# Refining a minibinder against an IS110 family transposase

The starting design was an 84-residue helical minibinder, modelled against an IS110 family transposase from Sphingobacterium faecium. The target sequence may represent just one domain of that protein.

Target sequence: MEDTTKFFIGIDVSKPHFDASLLSVVGDRRPIQTERFENNLDGLKLFQKWLRKNKVTMVSNSLLVIENTGIYHRLIWSFCGCIKLPIYIGNSAHIKWSFGLPLTLTF

Starting design: SEEEDESFNRKIMKAIPSLARRFKKGPKTPEEAERLIEEVKELIEEVVDYIDNQKGPDKLAEIAAALLVFIFAKAKKRLRKLQQ

Predicted structure:
Amino acid sequence: MEDTTKFFIGIDVSKPHFDASLLSVVGDRRPIQTERFENNLDGLKLFQKWLRKNKVTMVSNSLLVIENTGIYHRLIWSFCGCIKLPIYIGNSAHIKWSFGLPLTLTF
Amino acid sequence: SEEEDESFNRKIMKAIPSLARRFKKGPKTPEEAERLIEEVKELIEEVVDYIDNQKGPDKLAEIAAALLVFIFAKAKKRLRKLQQ
């Protein structure tokens, strides 16, 4: 397994569901896969299984981004903490600022 | 090189906010949503190529990639909604 393998996860969350897109960077291949899961413990068990199926077995080389919805992102946030999956949480205003501010501040 | 890094960073500083602005105005048709998705995918490829060519970890570029995947997820959800 190459040490350069990386995974990037984007989550669009709502009350009953979340849609996950996974970018897998494995050598020259960059597949993006999208799947919907229930926003509850059963859905998170399937999400974890889906990550393993797609070779996300070590989370230290992964990054997940999710929007702060006040409430509906919190279960996923707790899950990421439990499995030590790095997570960035933004809200609608911060997502706009994050696209400008993080790149501006680090350049 | 430092010049290549600064040029790439300036490009990302302009492109990601532009995509976010277009999404905020909303694609109103499936064709518009598909175009946005294609543009997000193209930018993802550029960011990943940049990451692969770096000698060490580049946290800013990795954050940019994850933000683009987040925009991709939202755009795919919008496309599905527009197709209903």

The binder's third helix lay across the target's strands, setting Ala66, Val69 and Phe70 against a largely hydrophobic surface, while its Lys74, Lys77 and Arg80 met acidic side chains. The second helix surrounded target Arg30 with negative charges, and the first rested against the target's C-terminal stretch.

Every structure and binding outcome here came from a computed prediction of the interface, and none was measured. Each variant was built on, and compared with, the best design so far, called the reference. Changes always refer to the binder.

## 1. P17M + V48D

Binder Pro17, in the first helix, touched target Phe99, while Val48, in the second, lay against target Val25 and Arg30. Placed in the reference, P17M + V48D shifted predicted binding sharply for the worse and was discarded.

Met17 reached target Leu101 and Pro102. Asp48 formed salt bridges with target Lys6 and Arg30, but binder Glu45 lost its own bridge to that arginine. Burying a carboxylate beside a valine may have cost more than the new pairings returned, although neither change was tested alone.

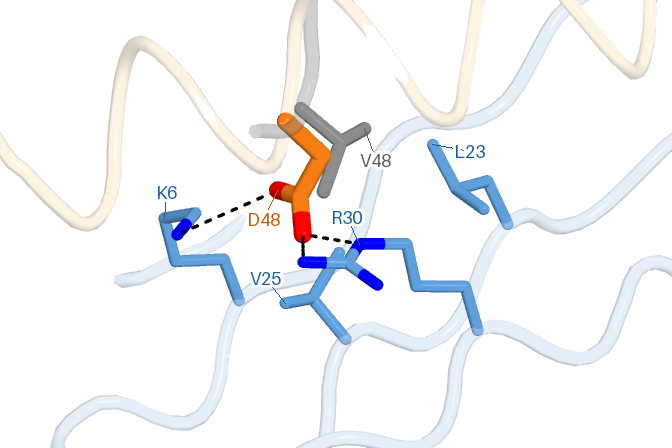
V48D is shown with the old side chain in gray, the new one in orange, and target Lys6, Leu23, Val25 and Arg30 in blue. Only one of the repeated predictions is pictured each time, with dashes for its possible hydrogen bonds; a bond that most other predictions lack is treated as absent in the text.

## 2. I12A + F72Y

Binder Ile12, in the first helix, had no lasting target contact, and Phe72, in the third, rested on target Ser21 and Ile32. I12A + F72Y was predicted to be binding-neutral, so the reference stood.

Ala12 stayed out of the interface, and Tyr72 kept the same partners, suggesting that its added hydroxyl found little to do.

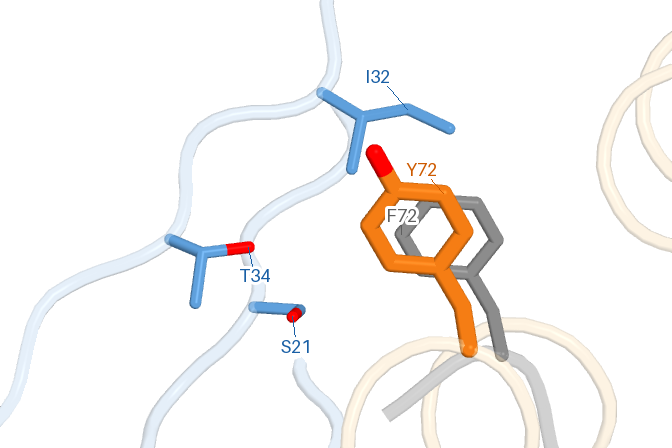
F72Y is shown with target Ser21, Ile32 and Thr34.

## 3. F70H

Binder Phe70, midway along the third helix, sat among target Ile11, Val65, Glu67 and Ile95. The F70H variant was expected to bind more avidly than the reference, and it became the new reference.

His70 remained against target Val65 and Glu67 and formed a hydrogen bond to the backbone of target Ile11. A ring able to satisfy a backbone polar group probably suited this partly polar site better, even though binder Lys74 lost its salt bridge to target Asp12.

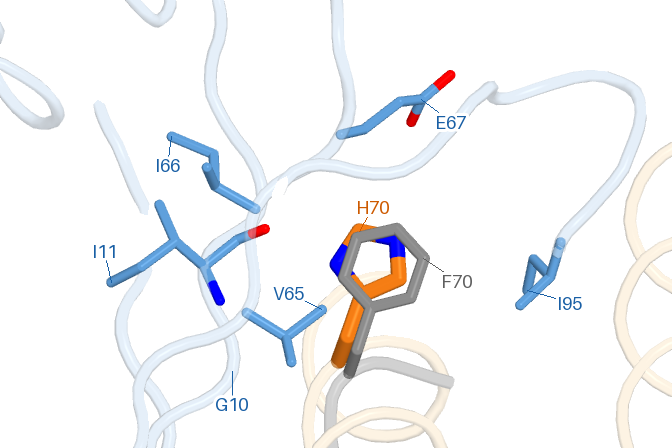
F70H is shown among target Gly10, Ile11, Val65, Glu67 and Ile95.

## 4. I44D + K77R

Binder Ile44, in the second helix, leaned on target Leu23. Lys77, in the third, paired with target Asp12 while lying near the like-charged target Arg36. Following I44D + K77R, the modelled complex showed impaired binding, and the pair was dropped.

Arg77 reproduced the lysine's charge contacts, whereas Asp44 only grazed target Leu23. The lost hydrophobic packing seemed the likelier cause, though the two effects were not separated.

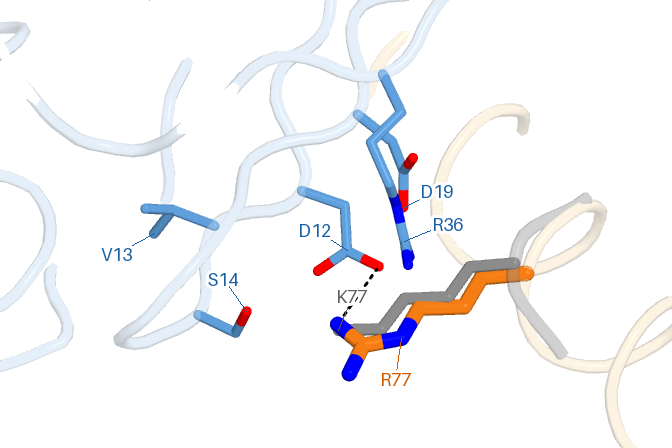
K77R is shown near target Asp12, Asp19 and Arg36.

## 5. A66S + A73I

In the binder's third helix, Ala66 nestled against target Phe8, Leu63 and Val65, while Ala73 just brushed target Gly10, Asp12, Asp19 and Ser21. A66S + A73I yielded a much looser binder in the prediction and was not kept.

Ser66 hydrogen-bonded to the backbone of target Leu63 but left Phe8. Ile73 contacted target Asp12, Asp19, Ala20, Ser21 and Thr34, while binder Val69 lost target Phe8 and Ile9. A hydroxyl in a hydrophobic niche or an awkwardly branched isoleucine could have been responsible. New contacts alone did not guarantee a gain.

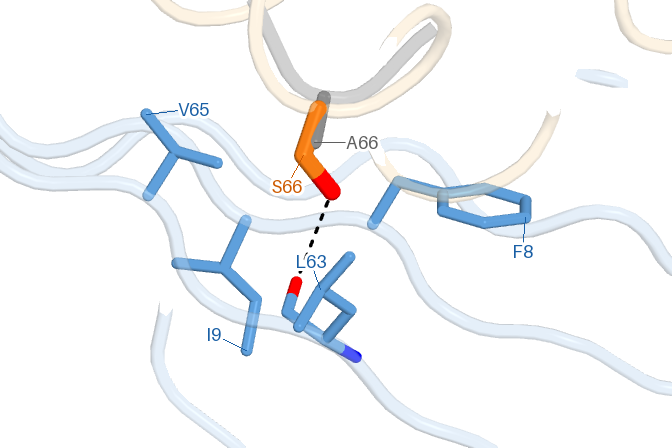
A66S is shown with target Phe8, Ile9, Leu63 and Val65.

## 6. A20M

In the current reference, binder Ala20, in the first helix, had no consistent partner. Introducing A20M left computed binding steady, and alanine was retained.

Met20 reached target Ser92, but touching a small polar loop residue probably buried too little hydrophobic surface to matter.

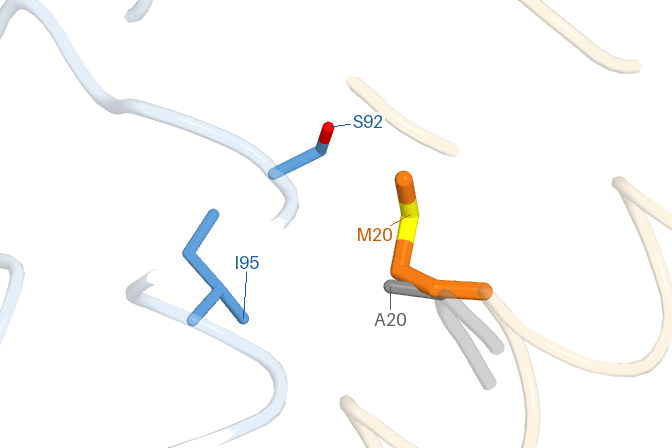
A20M is shown beside target Ser92 and Ile95.

## 7. I16T + R80K

Binder Ile16, in the first helix, made no dependable target contact in this reference. Arg80, late in the third, formed a salt bridge with target Asp19 near target Arg36. I16T + R80K moved predicted binding strongly in the unfavorable direction and was rejected.

Neither new residue engaged the target, although binder Lys74 regained its bridge to target Asp12. Losing the arginine's reach may have hurt, or threonine may have unsettled the binder's own helix packing. The contacts could not distinguish these explanations.

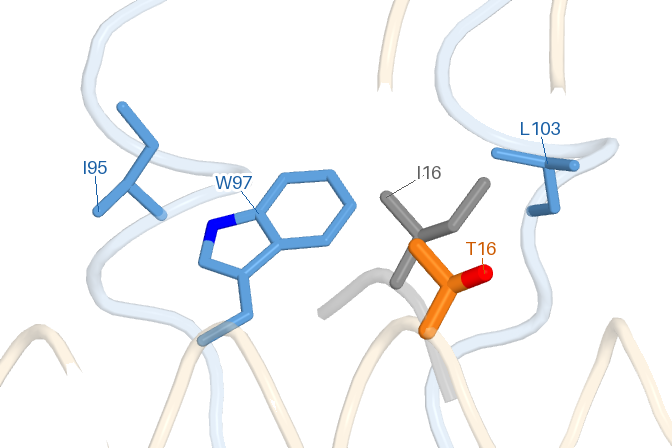
I16T is shown with target Ile95, Trp97 and Leu103.

## 8. I63L

Binder Ile63, early in the third helix, touched the target's terminal Phe107. I63L was a predicted gain for binding and was carried forward alongside F70H.

The new leucine settled against target Leu63, Tyr88, Trp97 and Leu103, and binder Ala20 picked up target Ser92. Leucine is the same size as isoleucine but branches farther from the backbone, a shape that apparently fitted this aliphatic and aromatic cluster better.

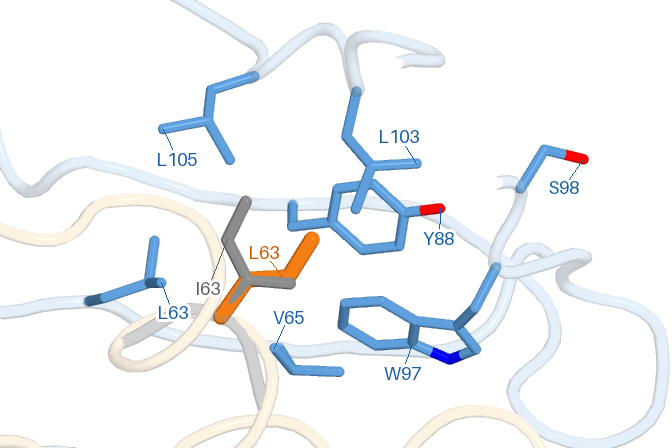
I63L is shown among target Leu63, Val65, Tyr88, Trp97 and Leu103.

## 9. P17A

Binder Pro17 now only skimmed target Ser92, Ala93, Ile95 and Trp97. The P17A variant was expected to bind about as well as the reference and was not adopted.

Ala17 lightly touched target Phe99, and some contacts elsewhere lapsed, including that of binder Leu67 with target Tyr88. Alanine usually suits a helix better than proline, but no benefit appeared here.

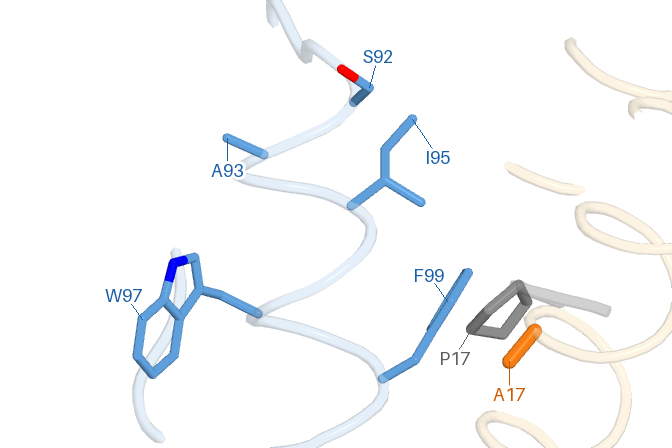
P17A is shown with target Ser92, Ala93, Ile95, Trp97 and Phe99.

## 10. K24R + D52Q

Binder Lys24, in the first helix, had no regular target partner, while Asp52, in the second, formed a salt bridge with target Arg30. Following K24R + D52Q, the complex showed essentially unchanged predicted binding, and the reference stayed.

Arg24 remained unengaged. Gln52 touched target Val25 and hydrogen-bonded to target Arg30 and the backbone of target Gly27, plausibly compensating for the lost charge pair.

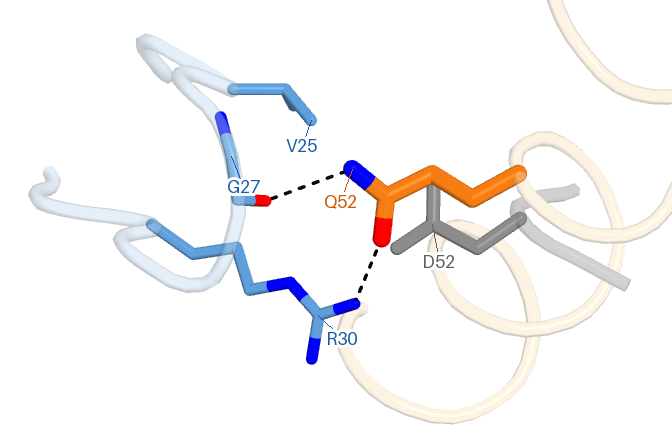
D52Q is shown with target Val25, Gly27 and Arg30.

## 11. P17G

Binder Pro17, still in glancing contact with the target loop around Ile95, was changed to glycine. P17G yielded a binder computed to be equivalent to the reference, so proline remained.

Gly17 held no persistent contact. Together with the alanine result, this suggested that the proline ring contributed little to the interface.

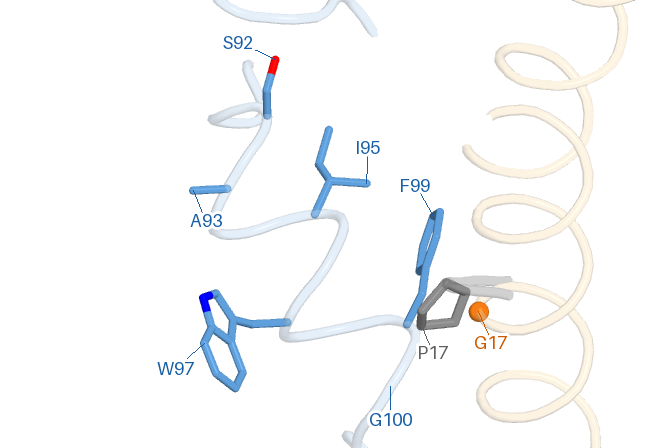
P17G is shown near target Ser92, Ala93, Ile95, Trp97 and Phe99.

## 12. F72L + K74M

Binder Phe72 lay on target Ser21 and Ile32, while Lys74 touched target Asp12 and formed a salt bridge with target Glu67. With F72L + K74M introduced, modelled binding held steady, and neither change was kept.

Leu72 retained only target Ile32, and Met74 only target Asp12. Binder Lys76 gained a hydrogen bond to target Thr34, which may have offset the losses.

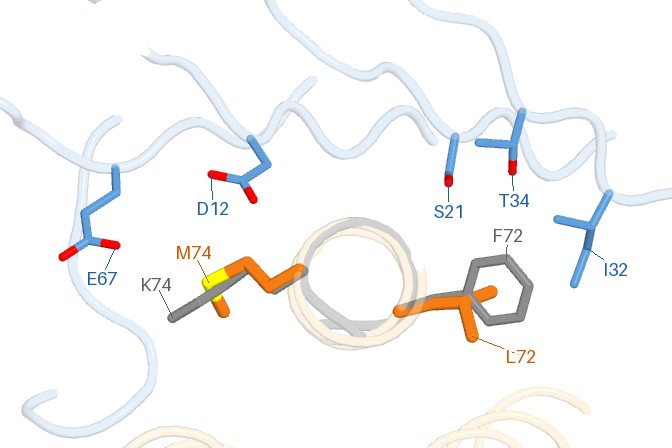
F72L + K74M is shown with target Asp12, Ser21, Ile32, Thr34 and Glu67.

## 13. F72W + A73L

Binder Phe72 covered target Ser21 and Ile32, and its neighbor Ala73 scarcely reached the target's strands. Placed in the reference, F72W + A73L shifted predicted binding favorably, and both changes were carried forward.

Trp72 kept the phenylalanine's partners, while Leu73 pressed against target Ile11, Asp12, Asp19, Ala20 and Ser21. Binder Lys77 gained a salt bridge to target Asp19. Filling the space over the strands probably helped, although the tryptophan's share was not isolated. Binder Val69 lost target Phe8 and Ile9 here too, so that loss alone was unlikely to explain the A66S + A73I result.

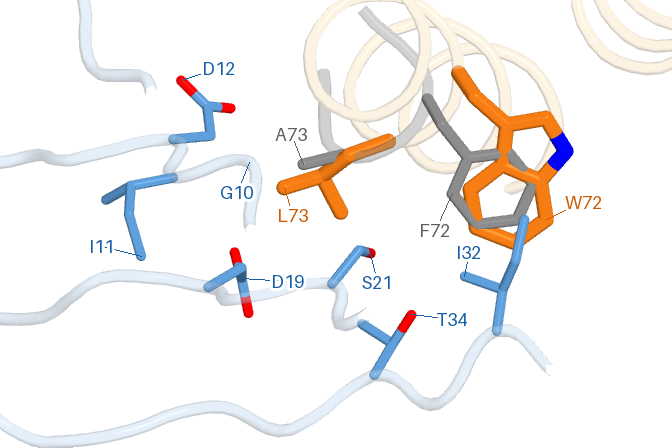
F72W + A73L is shown with target Ile11, Asp12, Asp19, Ser21 and Ile32.

## 14. E2P

Binder Glu2 sat at the start of the first helix, away from the target. E2P was binding-neutral in the prediction and was left out.

Pro2 was likewise clear of the interface, and proline is often tolerated in the first turn of a helix.

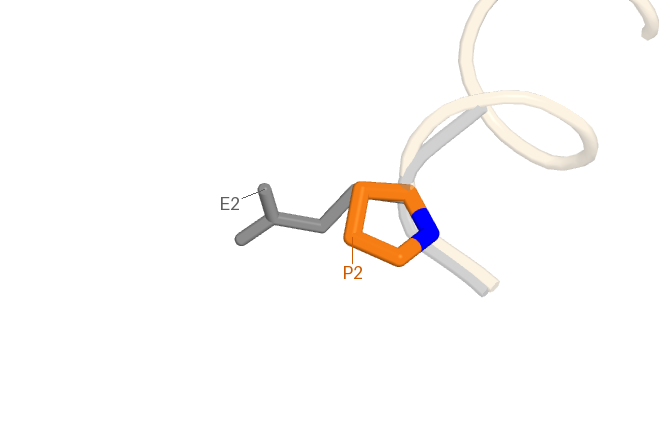
E2P is shown with no target residue close enough to be drawn.

## 15. P17A + L73E

Binder Pro17 grazed the target loop around Ile95, while Leu73 filled the space by target Ile11, Asp12 and Asp19 through Ser21. The P17A + L73E variant was expected to bind far less avidly than the reference and was discarded.

Ala17 met target Phe99, but the first helix lost contacts with target Ser92, Ala93 and Trp97. Glu73 touched only target Asp19 and Ser21, putting one negative charge beside another. Since P17A alone had been neutral in an earlier reference, repulsion and lost packing at position 73 were the more plausible causes.

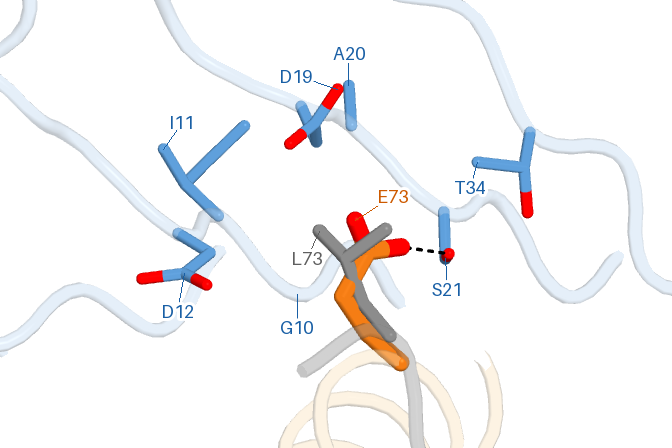
L73E is shown among target Ile11, Asp12, Asp19, Ala20 and Ser21.

## 16. L60T

Binder Leu60, near the start of the third helix, rested against target Trp97. Following L60T, the complex showed much the same computed binding, and leucine was retained.

Thr60 preserved that contact, and binder Met13 gained a backbone hydrogen bond to the same tryptophan. A smaller, more polar side chain appeared to be sufficient here.

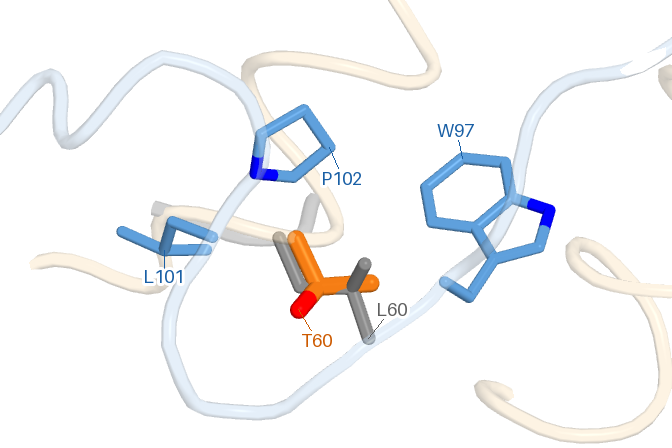
L60T is shown with target Trp97, Leu101 and Pro102.

## 17. I16S + E62L

Binder Ile16 made faint contact with target Ser92 and Trp97. Glu62, in the third helix, lay against target Lys6 and Phe8 and formed a salt bridge with the lysine. I16S + E62L yielded a binder predicted to be looser and was not kept.

Leu62 preserved the packing but lost the bridge. Ser16 touched target Phe99, while binder Met13 and Ala20 lost their loop contacts. Either the missing charge pair or a disturbed first helix could have accounted for the decline.

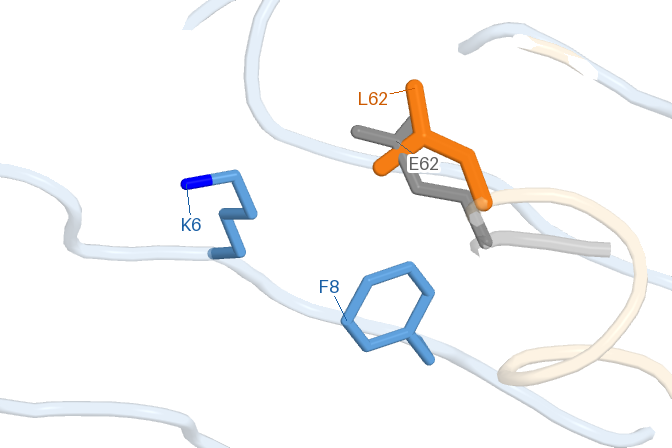
E62L is shown beside target Lys6 and Phe8.

## The final design and what this target wants

The best design carried I63L + F70H + F72W + A73L. It was predicted to bind far better than the starting design, and its interface was modelled with confidence.

Final design: SEEEDESFNRKIMKAIPSLARRFKKGPKTPEEAERLIEEVKELIEEVVDYIDNQKGPDKLAELAAALLVHIWLKAKKRLRKLQQ

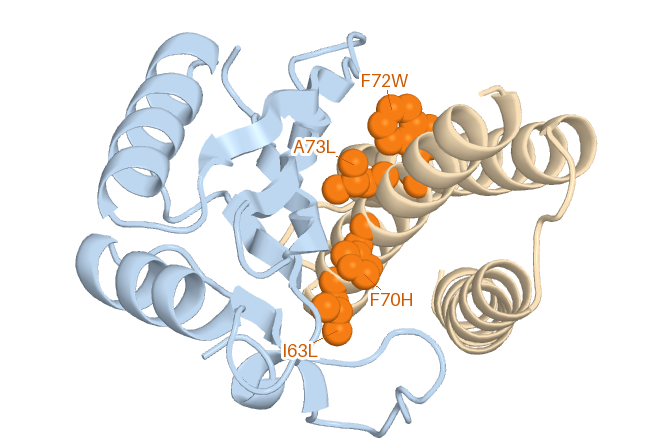
The whole final complex is shown with the target in pale blue, the binder in pale orange, and the side chains that differ from the start as orange spheres.

The predictions favored an interface carried by the binder's third helix, with side chains closely fitted to the target's strands. They preferred leucine at binder position 63, against target Leu63, Tyr88 and Trp97, and histidine at 70, hydrogen-bonded to the backbone of target Ile11. They also favored tryptophan at 72 together with leucine at 73, covering the area around target Ser21. Small or aliphatic residues at binder positions 65, 66, 67 and 69 completed this face.

Around it, the favored design matched charges. Binder Glu45, Asp49 and Asp52 paired with target Arg30, binder Glu62 with target Lys6, and binder Lys74 and Lys77 with the acidic patch of target Glu67, Asp12 and Asp19. Some bridges appeared replaceable, since variants with uncharged residues at 52 or 74 held level. Single changes at 2, 17, 20 and 60 also made little difference.

The predictions argued against acidic residues at binder packing positions 44, 48 and 73, and against serine at 66 combined with isoleucine at 73. They also suggested caution over polar replacements for Ile16, removing the charge at 62, and shortening Arg80. Each of these warnings came from paired changes, so blame on any one residue remained an inference.